# Designing a nanobody against an Actinomycetes RNA-binding protein

Target, an RNA-binding protein from Actinomycetes (possibly one domain of it): MADPSAGPLDVPIRDTSIRLGQFLKLAGLIDSGADAKSVIADGLVTVNGEVEHRRGRQLHPADVVVLAGRAARVTLFGG

Starting nanobody, numbered sequentially along the chain: DVQLVESGGGLVQPGGSLRLSCAASGFTLSEYAMSWFRQAPGKEREFIGAIGGRRGTLYYAVSEKGRFTISRDNSKNTLYLQMNSLRPEDTAVYYCAAPGSTVSNNAFDYFRYWGQGTLVTVSS

Predicted complex (target, then binder):
Amino acid sequence: MADPSAGPLDVPIRDTSIRLGQFLKLAGLIDSGADAKSVIADGLVTVNGEVEHRRGRQLHPADVVVLAGRAARVTLFGG
Amino acid sequence: DVQLVESGGGLVQPGGSLRLSCAASGFTLSEYAMSWFRQAPGKEREFIGAIGGRRGTLYYAVSEKGRFTISRDNSKNTLYLQMNSLRPEDTAVYYCAAPGSTVSNNAFDYFRYWGQGTLVTVSS
């Protein structure tokens, strides 16, 4: 379990951006073959404090994703 | 005006079952993602699972979905947690939570509304 009082988990990416659905898997917010489309479509996910309904939403460094109270931040690889 | 009230806690033997309720007032429960948490003595609050707003999409943080099931009854504006095959380590205060608006990096600040909690004790 992440410690929510310590801020979001920093999750580095290799490219300049990543799609929201891919990031949920990379960050470990979706543990296994869970349906990222369903959790996103049903309002369980926010990006930068706003509910995001599109699995293909592009994320960039510094974006913060929350799924059901678990937070992860996009960072650059090598940071 | 927003209020969440958990109920249904109590003493149960290992292997037993219990259904918790979270009655919501001041908002329509099915318009928001709702979550269950628990806090065992001496431990931090632990996420159990959530149900999405419109379609009721379920998300569980651990592989507890074989033992724990989240559901809701929109006509009663009430969220449920069905717990089966209970173990002593499930002893905790159980909370339901609803999101507010947030631009927060802190996951607990994302949940603005919390119930008072209901105690579940699993002991032989």

Nothing here is measured: all structures and effects on binding are computed predictions.

## The CDR3 loop

Q: Trial 1. True or false: with N105Y, the nanobody is predicted to bind less well than the starting design.

A: False; it is expected to bind about as well. Binder N105 rests against target P8, whereas tyrosine only grazes target N48, so the ring appears to add little. The starting design remains the current lead.

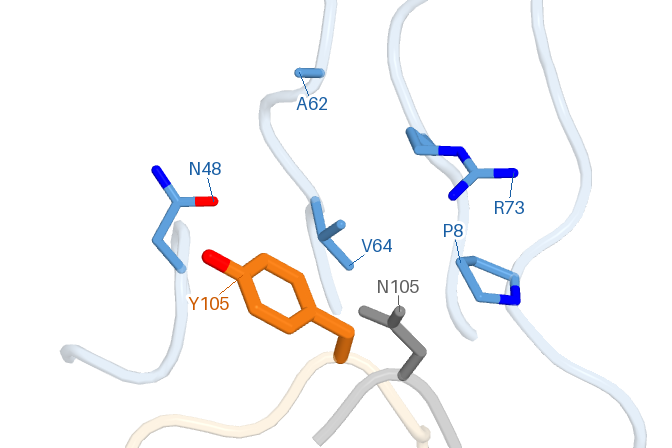
N105Y near target P8, N48 and V64, with the old side chain gray, the new one orange and target residues blue. In every panel, a dashed line is a polar contact in that particular model; the text counts only contacts that most of the models share.

Q: Trial 2. Is V103T with F108D likely to strengthen binding?

A: No, the pair is probably neutral. Binder position 103 loses a faint touch on target G49, and position 108 trades ring contact with target P4 for a brush with S5. Neither original contact seems essential.

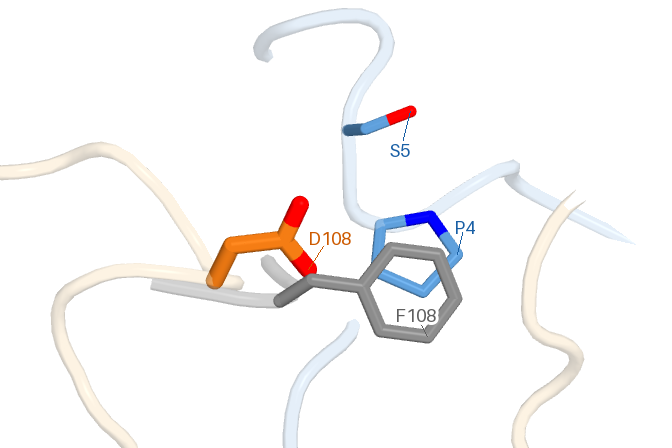
F108D beside target P4 and S5.

## CDR2 and its neighbours

Q: Trial 3. If a variant with R54Y and T57R were built, would it outbind the current lead?

A: Probably not; it would fall short. In the lead, binder R54 and T57 hydrogen-bond to target D42 through their backbones. T57 adds a side-chain bond to D42 and nestles against target S38, V39 and L44. The variant cannot be placed reliably. A long arginine may not fit the threonine's niche, though either mutation could be responsible.

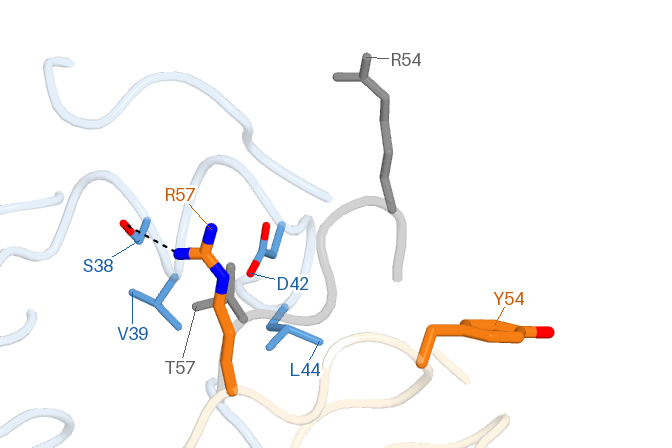
T57R and R54Y with target S38, V39, D42 and L44.

Q: Trial 4. Does S35I with R55K enhance predicted binding?

A: No, it reduces it. Binder S35, in CDR1, skims target A68, while binder R55 lies against target D42 and bonds to it through the backbone. Lysine keeps the positive charge, yet the variant has no dependable modelled arrangement, and the two mutations' effects cannot be separated.

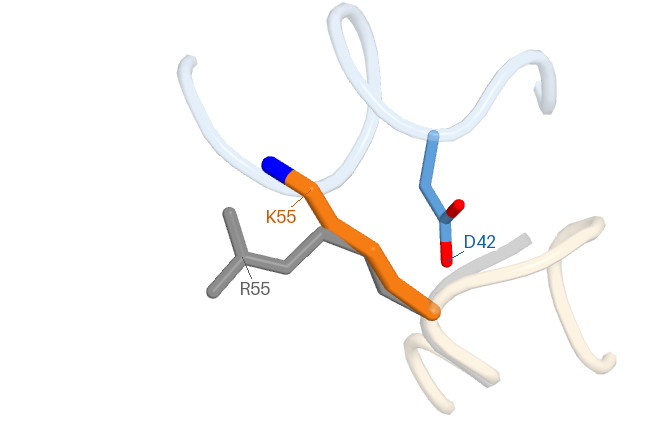
R55K next to target D42.

Q: Trial 5. Is a variant with A50I and R54K expected to keep, gain or lose binding?

A: It is likely to lose some. Binder A50 lightly meets target L44 and A68, and the backbone of binder R54 bonds to target D42. Branched isoleucine might crowd the surface, but the variant's placement is uncertain and the lysine could matter as much.

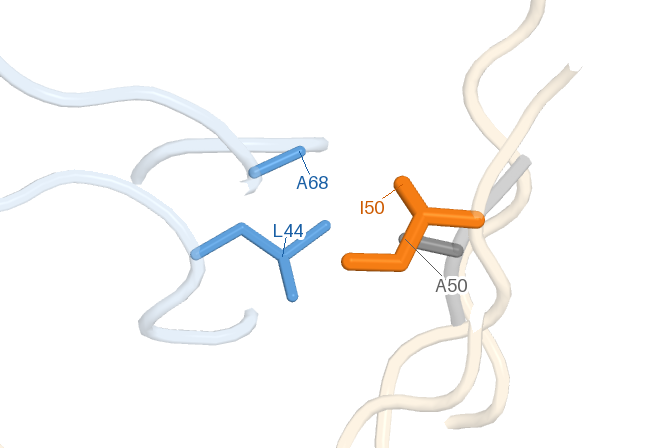
A50I near target L44 and A68.

## The middle of CDR3

Q: Trial 6. Is it true that A107L would leave binding unaffected?

A: Yes, predicted binding is essentially unchanged. Binder A107 only just reaches target P4 and G69; leucine settles against both and against target V66. Binder F47 and Y59 also gain contact with target G69 and R70, respectively. More contact need not mean a better design, and the mutation is not kept.

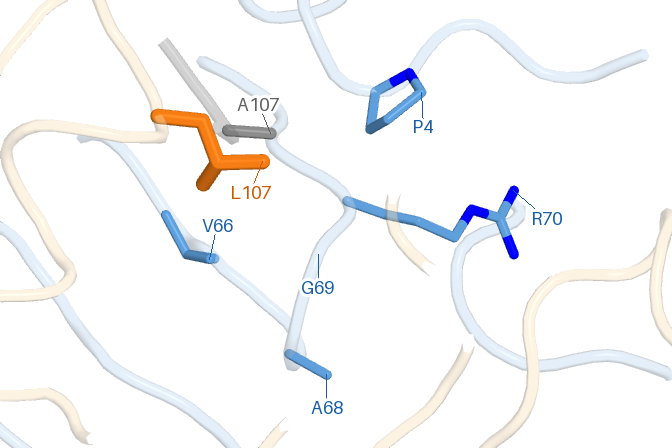
A107L among target P4, V66 and G69.

Q: Trial 7. True or false: with T102S and N106S, predicted binding falls below the current lead's.

A: False; it stays about level. Binder position 102 picks up a slight touch on target G49, while 106 loses its slight touches on target P4 and S5. Elsewhere, binder K65 forms a salt bridge with target D31 and binder A107 meets target R70, without evident benefit.

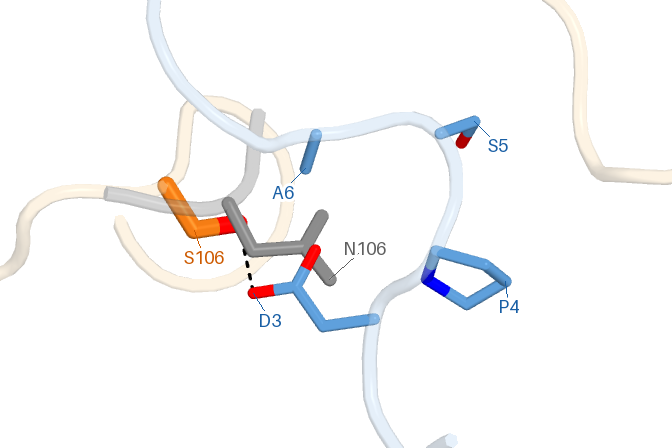
N106S near target D3, P4, S5 and A6.

## Across the three CDRs

Q: Trial 8. Is A33W with Y110N likely to strengthen binding?

A: No, it probably weakens it. Binder A33, in CDR1, sits against target L44, and binder Y110, in CDR3, covers target T46 and V66. No trustworthy complex emerges for the variant. Crowding by tryptophan and loss of the tyrosine ring are both plausible causes.

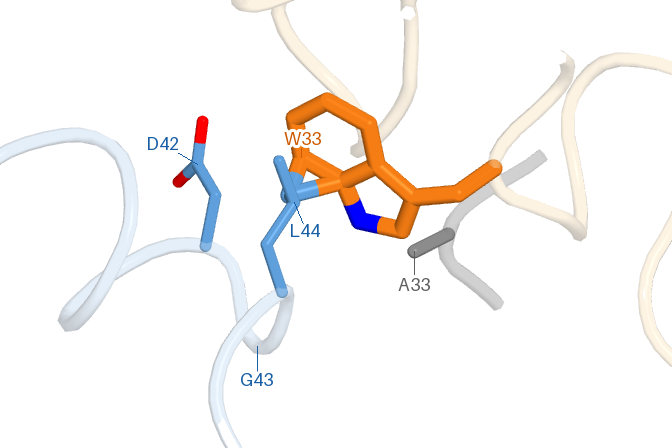
A33W beside target D42, G43 and L44.

Q: Trial 9. Assuming a variant with G52K and Y59Q were built, would it beat the current lead?

A: Probably not; it should bind less well. In CDR2, binder G52 brushes target D42 and L44. Binder Y59 leans on target L29, L67 and A68 and hydrogen-bonds to target R70 and the L29 backbone. The variant's position is unresolved, but lysine may lack room, and glutamine may not replace the ring's broad nonpolar face.

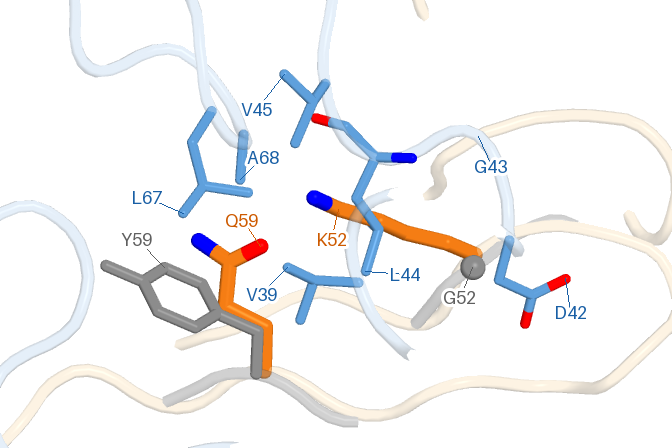
Y59Q and G52K laid onto the earlier design's pose, with target D42, L44, L67 and A68.

Q: Trial 10. Does A107P with D109L enhance binding in the model?

A: No, modelled binding is about the same. In CDR3, proline meets target G69 and A71, where alanine merely skimmed P4 and G69. Binder position 109 makes no lasting contact either way. Binder N105 gains target V64 while binder Y110 loses target V66, perhaps an even trade.

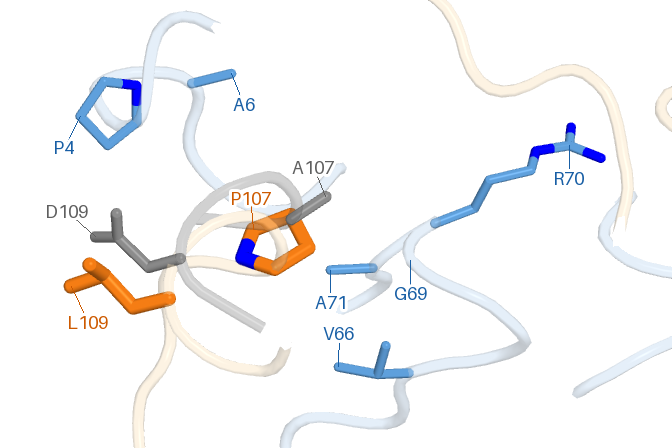
A107P and D109L with target P4, V66, G69 and A71.

Q: Trial 11. Should we expect R54N to keep, gain or lose binding?

A: It is likely to lose binding. Binder R54 bonds to target D42 through its backbone, which asparagine could also do, so the contacts do not explain why the variant finds no reliable placement. Variants carrying tyrosine or lysine here also fare worse, but only this trial isolates the position. Arginine itself appears to matter.

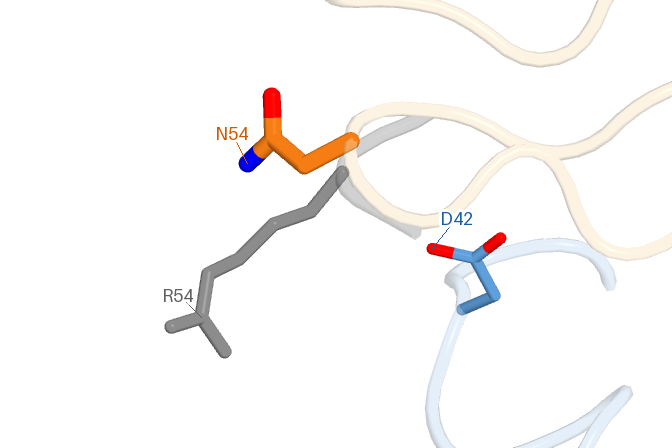
R54N next to target D42.

## Along CDR3

Q: Trial 12. Is it true that F111I would leave binding unaffected?

A: Yes, essentially, according to the prediction. Binder F111 lies against target A68 and G69. Isoleucine keeps neither contact, and binder Y110 loses its hold on target V66, so these contacts seem dispensable in this setting.

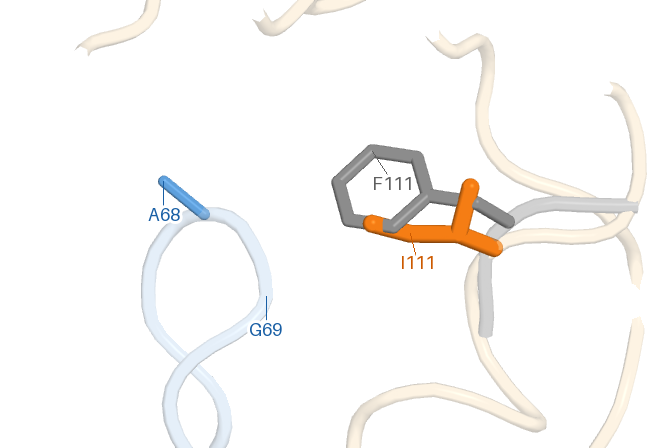
F111I near target A68 and G69.

Q: Trial 13. True or false: with N105L, the nanobody is no longer expected to match the current lead.

A: False; it should bind just as well. Binder position 105 swaps contact with target P8 for target V64. With asparagine, tyrosine and leucine performing alike, the site looks tolerant.

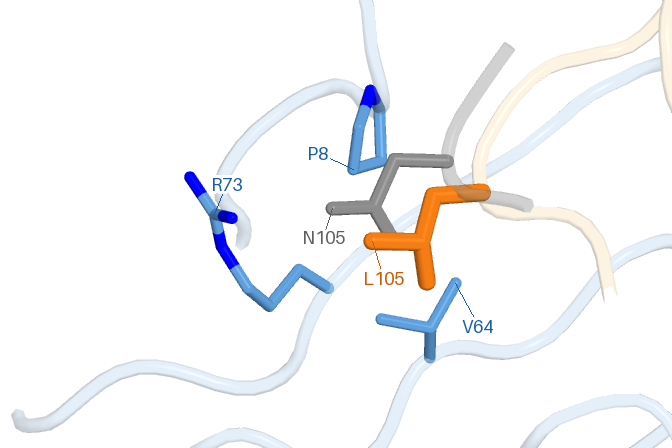
N105L with target P8, V64 and R73.

Q: Trial 14. Is P99L likely to strengthen binding?

A: Yes, likely. Binder P99 has no consistent target contact, whereas leucine reaches target L44 and T46. Binder E44 also gains contact with target D3, and binder Y110 with target G49. The longer nonpolar side chain plausibly fills space beside target L44, though removing proline may also relax the loop. The P99L variant becomes the current lead.

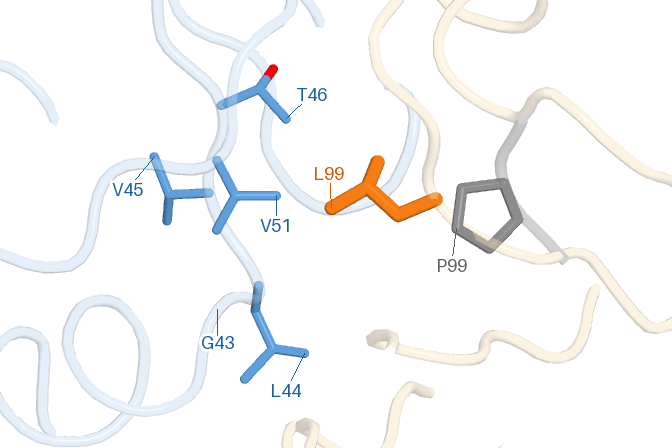
P99L beside target L44, V45 and T46.

## CDR2 and the CDR3 aromatics

Q: Trial 15. If G53V and F108W were added, would the variant outbind the current lead?

A: Most likely, yes. Binder position 53 keeps its backbone-to-backbone hydrogen bond with target D42 and adds a backbone bond to that residue's side chain, perhaps because valine restrains the loop. Neither F108 in the P99L design nor the new tryptophan touches the target consistently. Binder N105 gains a backbone bond with target G7, while binder E44 and Y59 lose contact with target D3 and A68, respectively. Neither mutation can be credited alone, and both join the current lead.

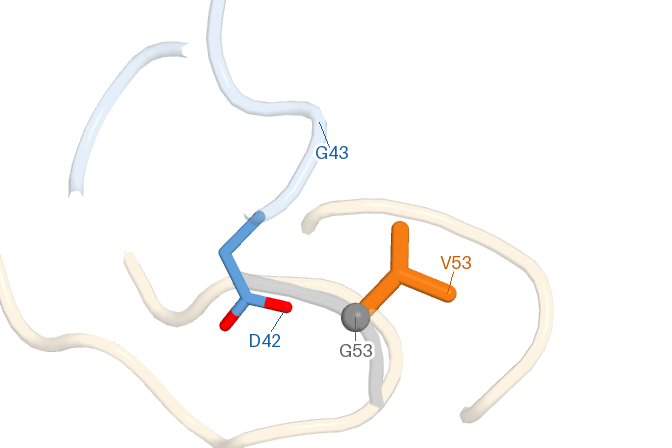
G53V near target D42 and G43.

Q: Trial 16. Does N106S with F111Y enhance predicted binding?

A: Yes, it does. Binder Y111 keeps the ring against target G69 and adds a hydrogen bond to its backbone, using the hydroxyl that phenylalanine lacks. Binder position 106 loses a faint touch on target S5. Binder W108 now bonds to the backbone of target A6 and lies along G7 and P8, while binder V103 leaves target N48 and binder N105 loses its bond to G7. The hydroxyl is an appealing explanation, but the loop also seems to shift and neither mutation is isolated. Both are carried forward.

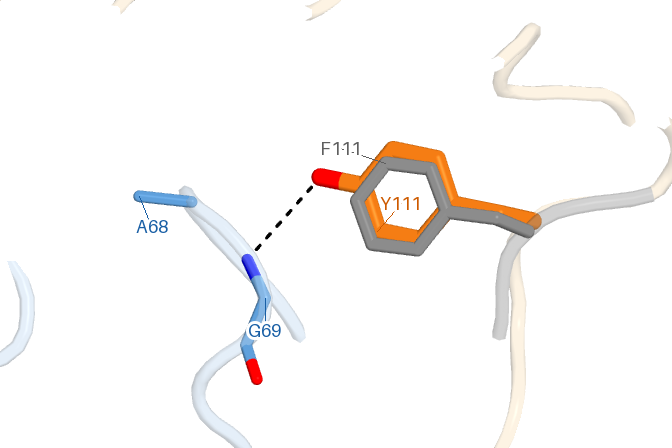
F111Y beside target A68 and G69.

Q: Trial 17. Is a variant with R55P and Y111R expected to keep, gain or lose binding?

A: It is likely to lose a great deal. The variant cannot be positioned with confidence. Proline lacks the backbone NH that binder R55 offers target D42, and arginine removes the ring and hydroxyl that binder Y111 presents to target G69. Either change could contribute, and neither is kept.

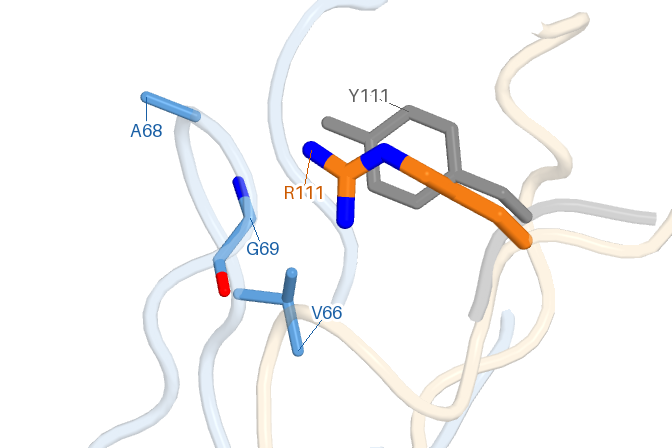
Y111R laid onto the earlier design's pose, with target V66, A68 and G69.

## The whole interface

The best design comes from trial 16 and carries G53V, P99L, N106S, F108W and F111Y. It is predicted to bind far better than the start, with moderate confidence in the modelled interface.

Final nanobody: DVQLVESGGGLVQPGGSLRLSCAASGFTLSEYAMSWFRQAPGKEREFIGAIGVRRGTLYYAVSEKGRFTISRDNSKNTLYLQMNSLRPEDTAVYYCAALGSTVSNSAWDYYRYWGQGTLVTVSS

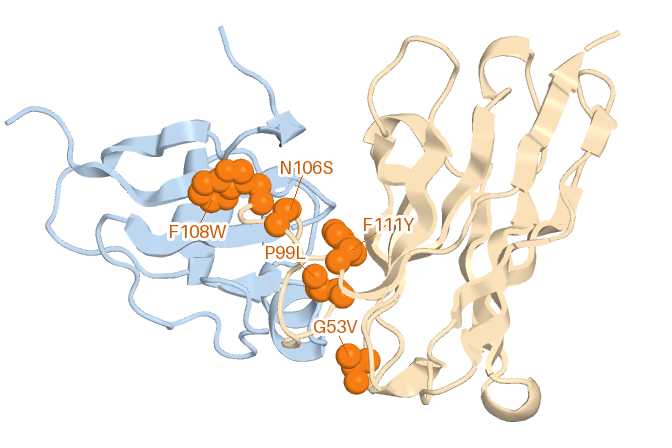
The final complex, with the target pale blue, the binder pale orange and side chains that differ from the start as orange spheres.

The predictions favor a CDR2 that wraps target D42 in backbone hydrogen bonds from binder positions 53 to 57. The preferred loop has valine at 53, arginines at 54 and 55, and a small, hydroxyl-bearing threonine at 57.

Around this anchor, they favor nonpolar cover for target L44, from a small A33 and a longer L99 on the binder. Binder aromatics supply much of the rest: Y59 against target I30, A34, L67 and A68, W108 against target A6 to P8 and V64, Y110 against target V66, and Y111 against target G69. Rings that can donate a hydrogen bond appear well suited, since Y59, W108 and Y111 each bond to the target backbone.

The changes tried at binder positions 102, 103, 105, 107 and 109 bring no predicted gain. The predictions argue against replacing binder R54. Less certainly, because these mutations come in pairs, they also disfavor proline at binder position 55, added bulk at 33, 35, 50, 52 or 57, and exchanging the tyrosines at 59, 110 or 111 for polar side chains without a ring.